The target was an RsmD family RNA methyltransferase from Actinomycetes, possibly a single domain of it.

Target sequence: APPDEPYDLVFLDPPYAVSDDDLREILLTLLSQGWLAEEALVTVERSTRGGEFRWPPGFDALRARRYGEGTFWYGRAASTCEDAR

Starting nanobody, numbered sequentially along the chain: EVQLQASGGGLVQPGGSLRLSCAASGISTDDYIMSWYRQAPGKQREVVATIILGFILMYQDSVEGRFTISRDMAKNTVYLQMNSLKPEDTAVYFCNAQDLENLDIEYWGQGTQVTVSS

Folding the sequences together gives this model.
Amino acid sequence: APPDEPYDLVFLDPPYAVSDDDLREILLTLLSQGWLAEEALVTVERSTRGGEFRWPPGFDALRARRYGEGTFWYGRAASTCEDAR
Amino acid sequence: EVQLQASGGGLVQPGGSLRLSCAASGISTDDYIMSWYRQAPGKQREVVATIILGFILMYQDSVEGRFTISRDMAKNTVYLQMNSLKPEDTAVYFCNAQDLENLDIEYWGQGTQVTVSS
């Protein structure tokens, strides 16, 4: 169950077994169930060798930052989608 | 049977650091949504940070960049590293566990007092 007050900041540092599709499903679940505040900042760390992380519907891509063998992908939960919850 | 043992609180000056520990028994922290909550005098209890599956880390804006939630799987313990502490961080901090598969199953630890005062 989500908390009474949704979160403003989310970081995902998944192990290799978690696919990009699994991560997108997690993000959609967090959004739909009310875990994320409007404009919540989400950071996903992936292997730099894994290529581009593509954000699911309901999130705006902001930027990426490479730190060695990892890349941090920054996104934001969209605040204007009527169907997002 | 299920116990969450919270520790690490104390009195610290502004700008100081503390590390809270929540040692779990009777459950695996990997199977639960693990959270730190806090309650300041006269205020409602609020969630501070949550860790799910060891890699989904969520924080309230007021603690951004200052607090870090983490988990040591071998010790079945969740930590809250609190840096750059401010007087407004003064509260009783509680560890919470909620079953990922059955959200009606929830456990609370006893609180640990954190006081930030000059």

All structures were computed, and every binding outcome was judged from those modelled interfaces rather than measured.

## Step 1: F55D

F55D was predicted to weaken binding greatly. In the binder's CDR2, Phe55 had formed a backbone hydrogen bond with target Asp13 and rested against that residue, Pro14, Pro15, Val18 and Ile26. The variant had no reliable pose, plausibly because aspartate brought a negative charge to a largely nonpolar patch beside another acid.

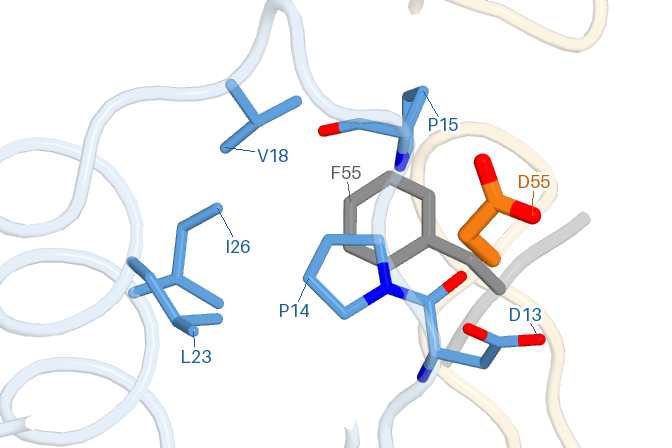
F55D near target Asp13, Pro14, Pro15, Val18 and Ile26, with the old side chain gray, the new one orange and target residues blue. Only one of the repeated predictions is pictured each time, with dashes for its possible hydrogen bonds; the text follows the consensus of the predictions, so the two can differ.

## Step 2: F55L+Y59L

F55L+Y59L probably made a far worse binder. Tyr59, also in CDR2, had hydrogen-bonded through its backbone to target Asp8 and Leu9 while lying against Leu9 and Phe11. With both rings replaced, no dependable complex emerged. Hydrophobicity alone seemed insufficient, although the swaps could not be judged separately.

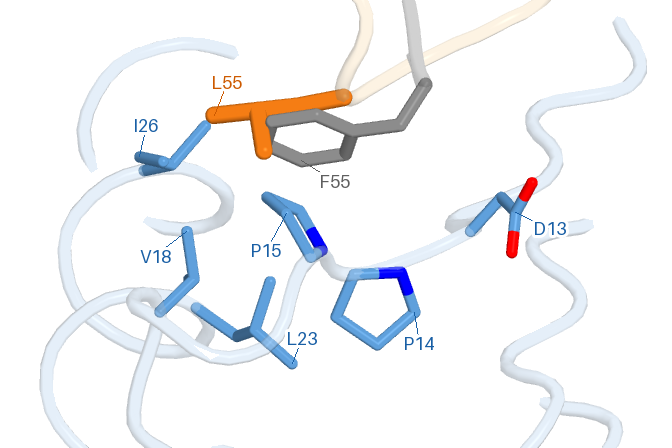
F55L beside target Asp13, Pro14, Pro15, Val18 and Ile26.

## Step 3: L57T+M58L

In the model, L57T+M58L performed about on par with the baseline and was not retained. Binder Thr57 kept the backbone bond to target Phe11 but lost leucine's packing there. Binder Leu58 still met target Tyr7 and Val10, without reaching Trp35 as methionine had. The lost contacts appeared dispensable in this combination.

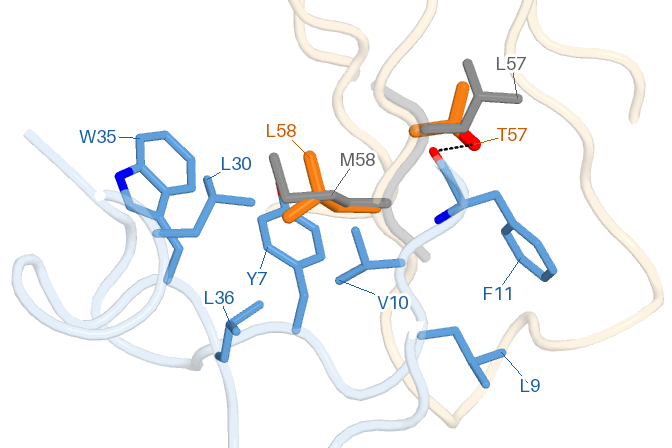
L57T+M58L among target Tyr7, Val10, Phe11 and Trp35.

## Step 4: M58Q

Compared with the baseline, M58Q ranked far lower for predicted binding. Binder Met58 had nestled among target Tyr7, Val10 and Trp35, whereas the variant could not be placed with confidence. Glutamine is similar in length but ends in a polar amide. Since leucine had been tolerated, the site probably required nonpolar character more than methionine itself.

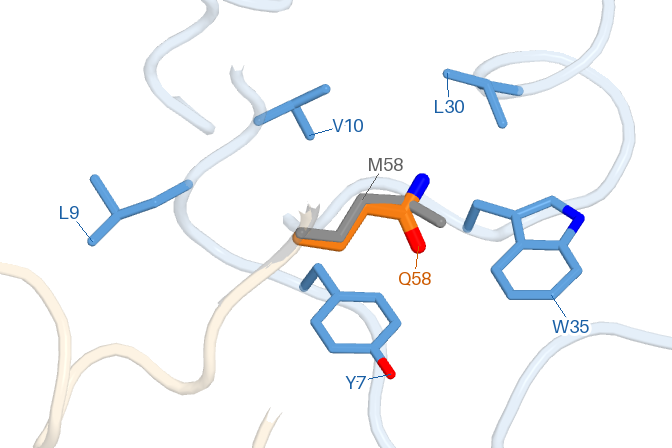
M58Q laid onto the earlier design's pose, near target Tyr7, Val10 and Trp35.

## Step 5: I33V+F55T

On this prediction, I33V+F55T would make binding much weaker. Ile33, in the binder's CDR1, had touched target Trp35, but the variant's placement was too uncertain to assign contacts. Threonine was probably too short and polar to cover the target's proline-rich patch, though its effect was not isolated.

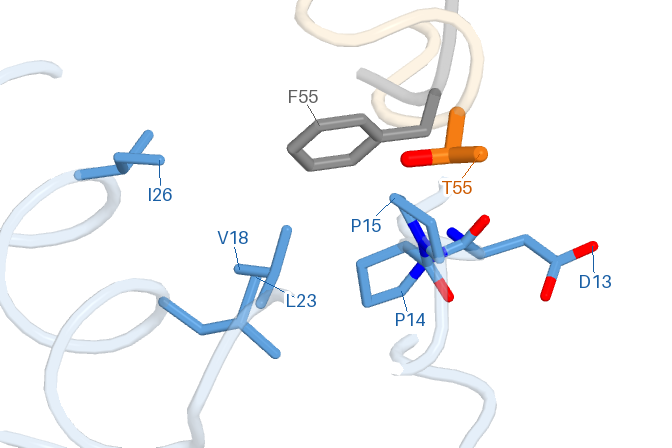
F55T near target Pro14, Pro15, Val18 and Ile26.

## Step 6: I33F+F55Y

I33F+F55Y weakened predicted binding. Binder Phe33 still met target Trp35, and binder Tyr55 preserved the Asp13 backbone bond and all of phenylalanine's packing partners. The contacts therefore did not explain the decline. Either extra bulk at 33 or a hydroxyl in nonpolar surroundings might have been responsible.

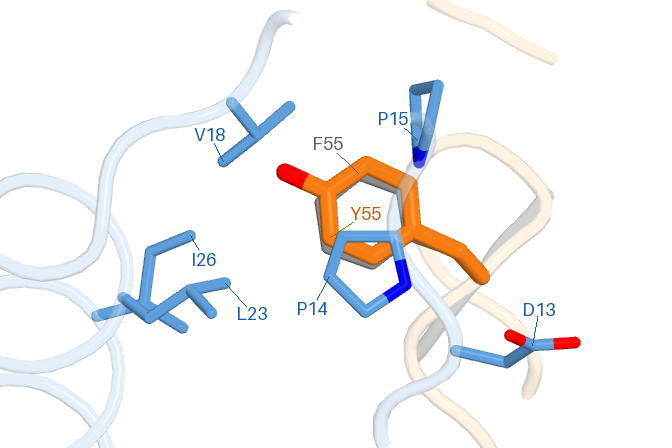
F55Y beside target Asp13, Pro14, Pro15, Val18 and Ile26.

## Step 7: F55V+L57F

F55V+L57F was expected to be a much poorer binder. No convincing pose remained in which to assess the new ring at 57 against target Phe11. The short valine at 55 seemed unlikely to span the target surface from Pro14 to Ile26, but either swap could have contributed.

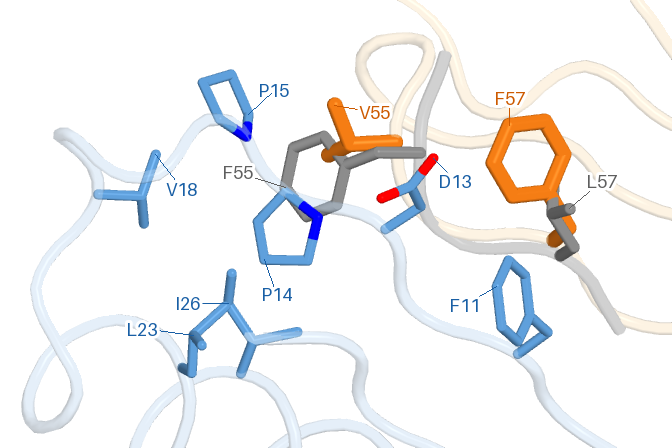
F55V+L57F with target Phe11, Asp13, Pro14, Pro15 and Ile26.

## Step 8: S35V+Y59K

Against the target, S35V+Y59K was modelled as performing worse than the baseline. Ser35, in the binder's CDR1, had only grazed target Tyr7, whereas binder Tyr59 had covered Leu9 and Phe11. The variant's pose was uncertain. Exchanging that ring for a flexible, charged chain was the likelier, though unproven, cause.

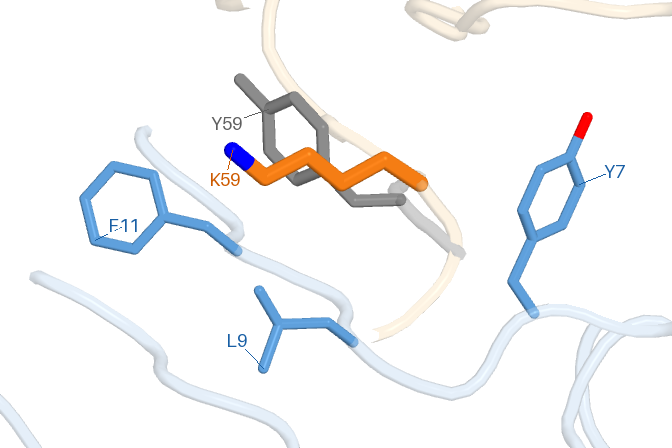
Y59K near target Tyr7, Leu9 and Phe11.

## Step 9: I33V+Y59W

I33V+Y59W ranked above the baseline for predicted binding and was carried forward. Binder Val33 maintained the contact with target Trp35. Binder Trp59 retained the backbone bond to target Leu9, though not to Asp8 in this model, and added Val10 to its packing against Leu9 and Phe11. The broader indole may have covered this strand better, but the credit belonged to the pair.

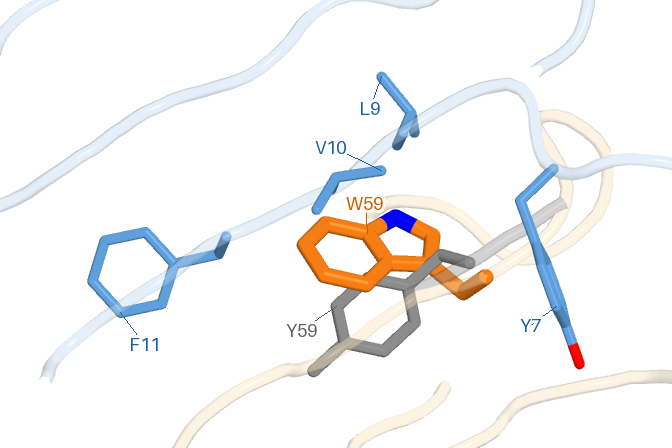
Y59W beside target Tyr7, Leu9, Val10 and Phe11.

## Step 10: S28T+L57F

The prediction indicated stronger binding with S28T+L57F, which became the baseline. CDR1 position 28 made no consistent target contact before or after. Binder Phe57 kept leucine's backbone bond and packing with target Phe11, while CDR3 Leu103 gained a backbone bond to target Ala1. Contact between aromatic rings offered a plausible explanation, although neither swap was tested alone.

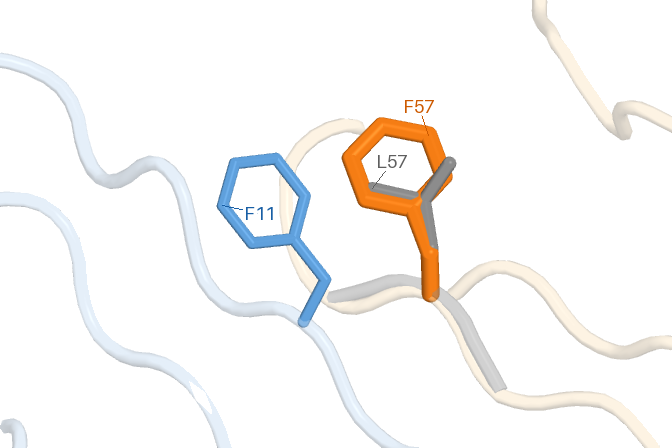
L57F next to target Phe11.

## Step 11: Q98R

Q98R improved predicted binding and joined the baseline. In the binder's CDR3, Gln98 had hydrogen-bonded to the backbone of target Ala1, whereas Arg98 merely brushed Pro2 and Pro3. Binder Leu103 also lost its bond to Ala1, and binder Gln60 its packing on target Tyr7. These contacts did not account for the gain; longer-range attraction to the target's acidic N-terminal region was one possibility.

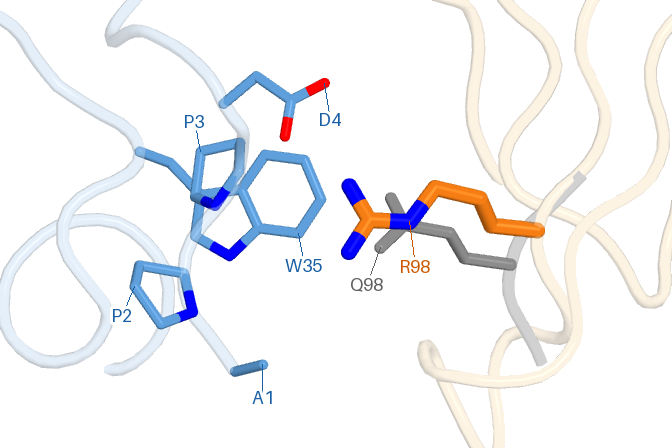
Q98R near target Ala1, Pro2, Pro3, Asp4 and Trp35.

## Step 12: F57L+W59V

F57L+W59V was probably a far weaker binder. Binder Leu57 preserved the contacts with target Phe11. Trp59 had bonded to target Asp8 and Leu9 in the current baseline and covered Leu9, Val10 and Phe11, but Val59 engaged only Leu9. Framework Gln60 and Asp61 also lost hydrogen bonds to target Pro6 and Asp8, respectively, suggesting that the adjoining stretch had loosened.

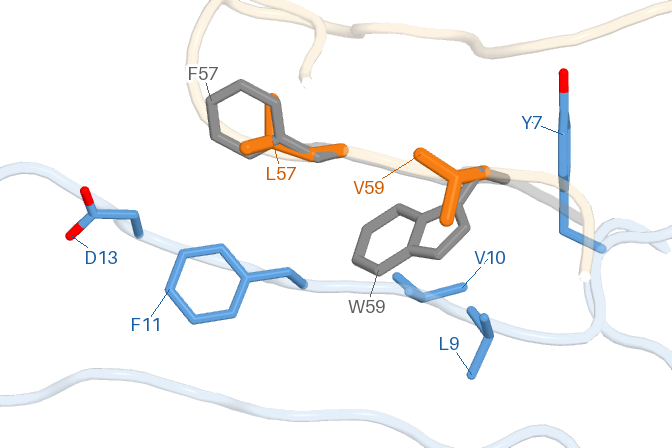
F57L+W59V with target Leu9, Val10 and Phe11.

## Step 13: I56K

In prediction, I56K performed far worse than the baseline. CDR2 Ile56 had sat against target Leu12 and Ile26, bridging a strand and a helix. With lysine, no trustworthy pose was obtained, probably because these aliphatic partners offered nothing to compensate for burying a charge.

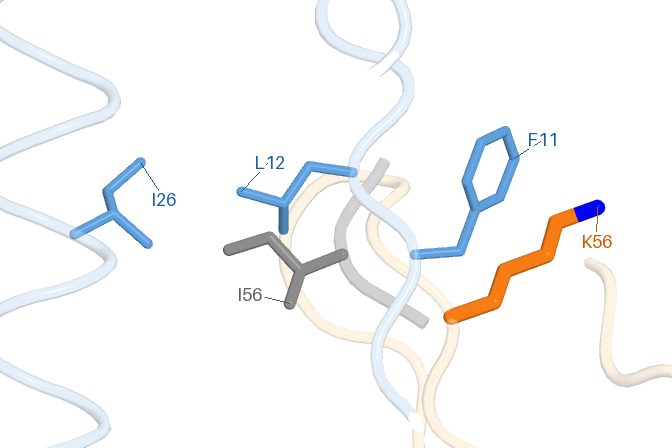
I56K laid onto the earlier design's pose, near target Phe11, Leu12 and Ile26.

## Step 14: F57L+W59Y

Benchmarked against the baseline, F57L+W59Y ranked far lower for predicted binding. Both restored starting residues kept their backbone bonds, and binder Leu57 still met target Phe11. Binder Tyr59, however, packed only on target Leu9, relinquishing Val10 and Phe11. This suggested that side-chain coverage mattered even with the backbone pairing intact.

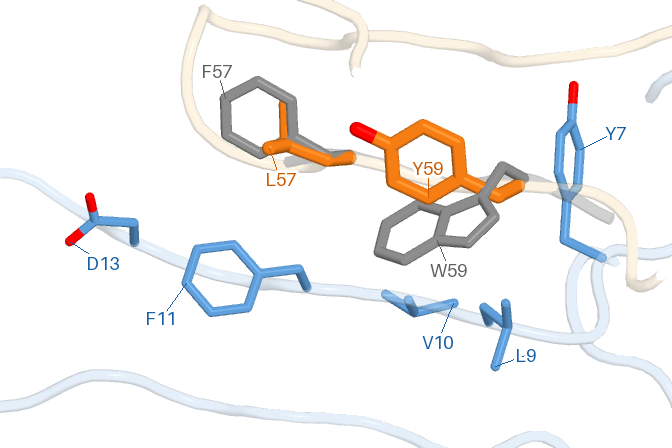
F57L+W59Y beside target Leu9, Val10 and Phe11.

## Step 15: F55V+F57E

According to the model, F55V+F57E would leave binding much weaker. The binder gave up its rings against target Phe11 and the Pro14–Pro15 patch, and no credible pose resulted. Glutamate might have been repelled by target Asp13, but Val55 had already accompanied a similar loss without it.

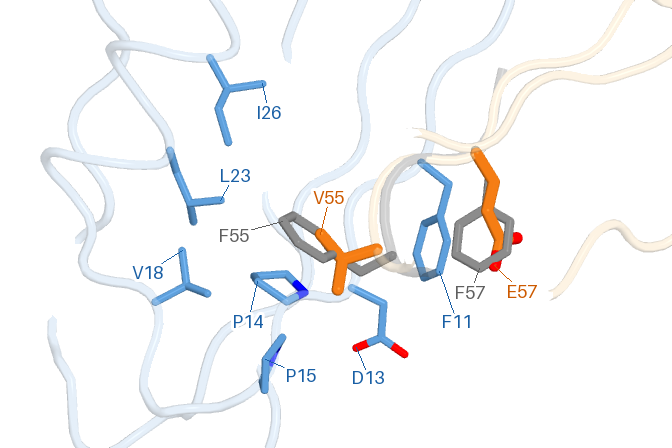
F55V+F57E near target Phe11, Asp13, Pro14 and Pro15.

## Step 16: F55K+M58R

F55K+M58R sharply reduced predicted binding. In the baseline, binder Met58 contacted target Leu30 as well as Tyr7, Val10 and Trp35. The variant put positive charges into both this cluster and the patch under binder Phe55, and its placement became unreliable. Any attraction to nearby acids apparently could not replace nonpolar packing.

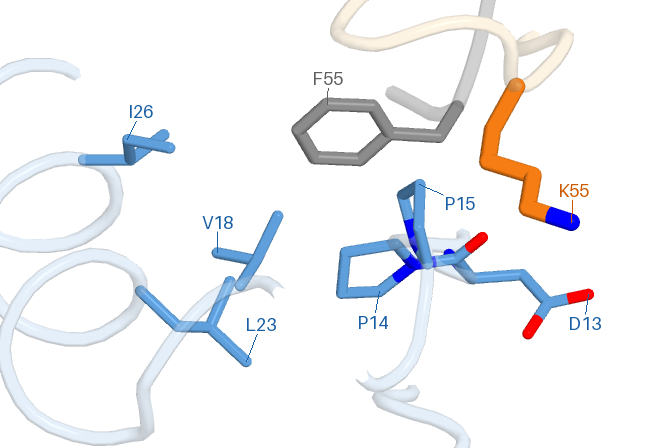
F55K with target Asp13, Pro14, Pro15, Val18 and Ile26.

## Step 17: T50G+F57V

T50G+F57V was probably a neutral change for binding, and the baseline stood. CDR2 Thr50 had packed against and hydrogen-bonded to target Tyr7; glycine offered just a backbone bond, while binder Ser35 and Ala49 gained bonds to the same tyrosine. Binder Val57 kept the contacts with target Phe11.

Elsewhere, binder Arg98 reached target Trp35, but binder Phe55 lost target Ile26 and binder Met58 lost target Leu30 and Trp35. The gains and losses may have roughly cancelled.

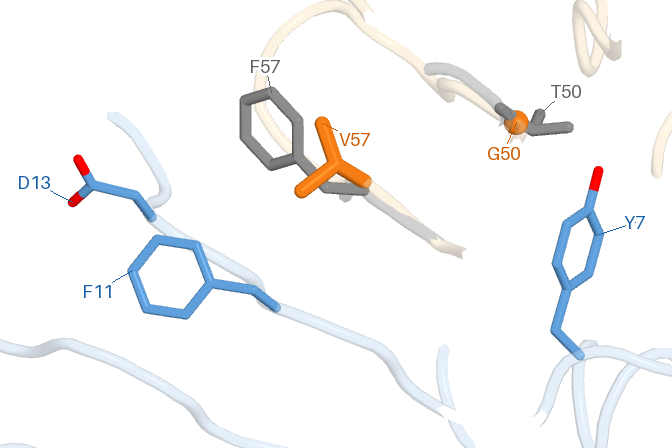
T50G+F57V near target Tyr7, Phe11 and Asp13.

## Step 18: F55K+W59M

F55K+W59M fared far worse than the baseline in modelled binding and yielded no well-supported pose. Methionine was nonpolar but lacked the broad face that tryptophan had laid over target Leu9, Val10 and Phe11. Its own effect remained unclear, because lysine simultaneously replaced the binder's ring at 55.

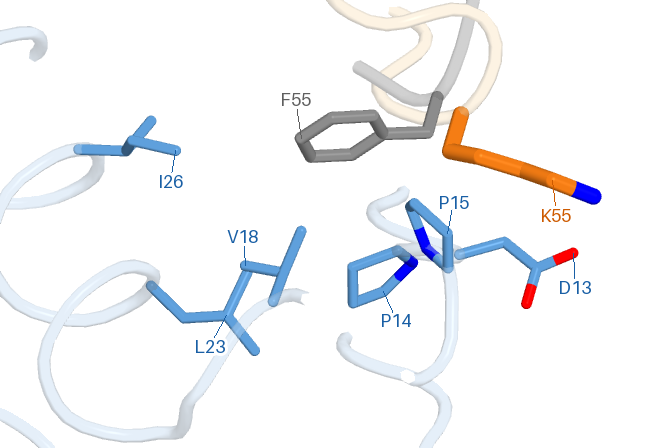
F55K beside target Pro14, Pro15, Val18 and Ile26.

## Step 19: F55L

Relative to the baseline, F55L ranked far lower for predicted binding. Binder Leu55 retained the backbone bond to target Asp13 but packed only on Pro14, losing side-chain contact with Asp13, Pro15, Val18 and Ile26. Binder Met58 also lost target Leu30. As a single swap, this indicated that phenylalanine's size and flat shape mattered beyond its hydrophobicity.

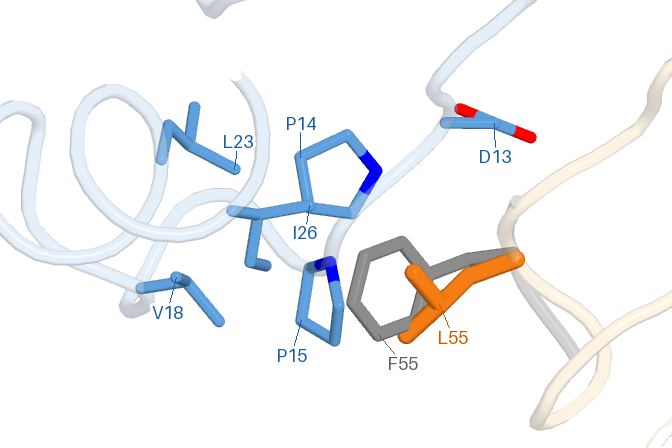
F55L among target Asp13, Pro14, Pro15, Val18 and Ile26.

## The final design and the target's preferences

The best design was that of step 11, carrying S28T+I33V+L57F+Y59W+Q98R. Its modelled interface was confident, and its predicted binding far exceeded that of the starting nanobody.

Final sequence: EVQLQASGGGLVQPGGSLRLSCAASGITTDDYVMSWYRQAPGKQREVVATIILGFIFMWQDSVEGRFTISRDMAKNTVYLQMNSLKPEDTAVYFCNARDLENLDIEYWGQGTQVTVSS

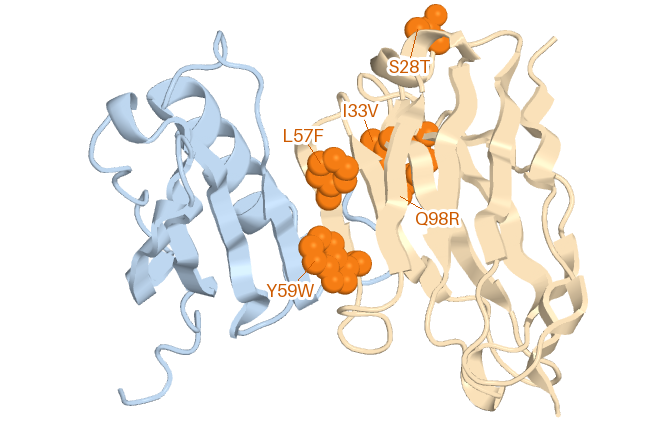
The final complex, with the target pale blue, the binder pale orange and side chains differing from the start shown as orange spheres.

The predictions favored an interface carried by binder positions 55 to 59, whose backbone paired with target Asp8, Leu9, Phe11 and Asp13 in the manner of an added β-strand. On the binder, position 55 was best served by phenylalanine over the target's proline-rich patch, 56 by the aliphatic isoleucine against Leu12 and Ile26, and 58 by a nonpolar chain beside Tyr7 and Val10. At 59, the best designs had tryptophan spanning target Leu9 to Phe11.

Binder position 57 was more permissive: phenylalanine belonged to an improved pair, but threonine and valine each appeared in neutral ones. At the margins, the predictions favored Arg98 and accepted Val33 against target Trp35, while binder Thr50 could be lost in a variant where other residues bonded to target Tyr7.

The models argued against smaller or charged residues at binder position 55, lysine at 56, and polar or charged residues at 58. Smaller side chains at 59 also fared poorly, though always alongside another swap. Overall, they favored intact backbone pairing supported by broad nonpolar side chains, with aromatic rings at 55 and 59.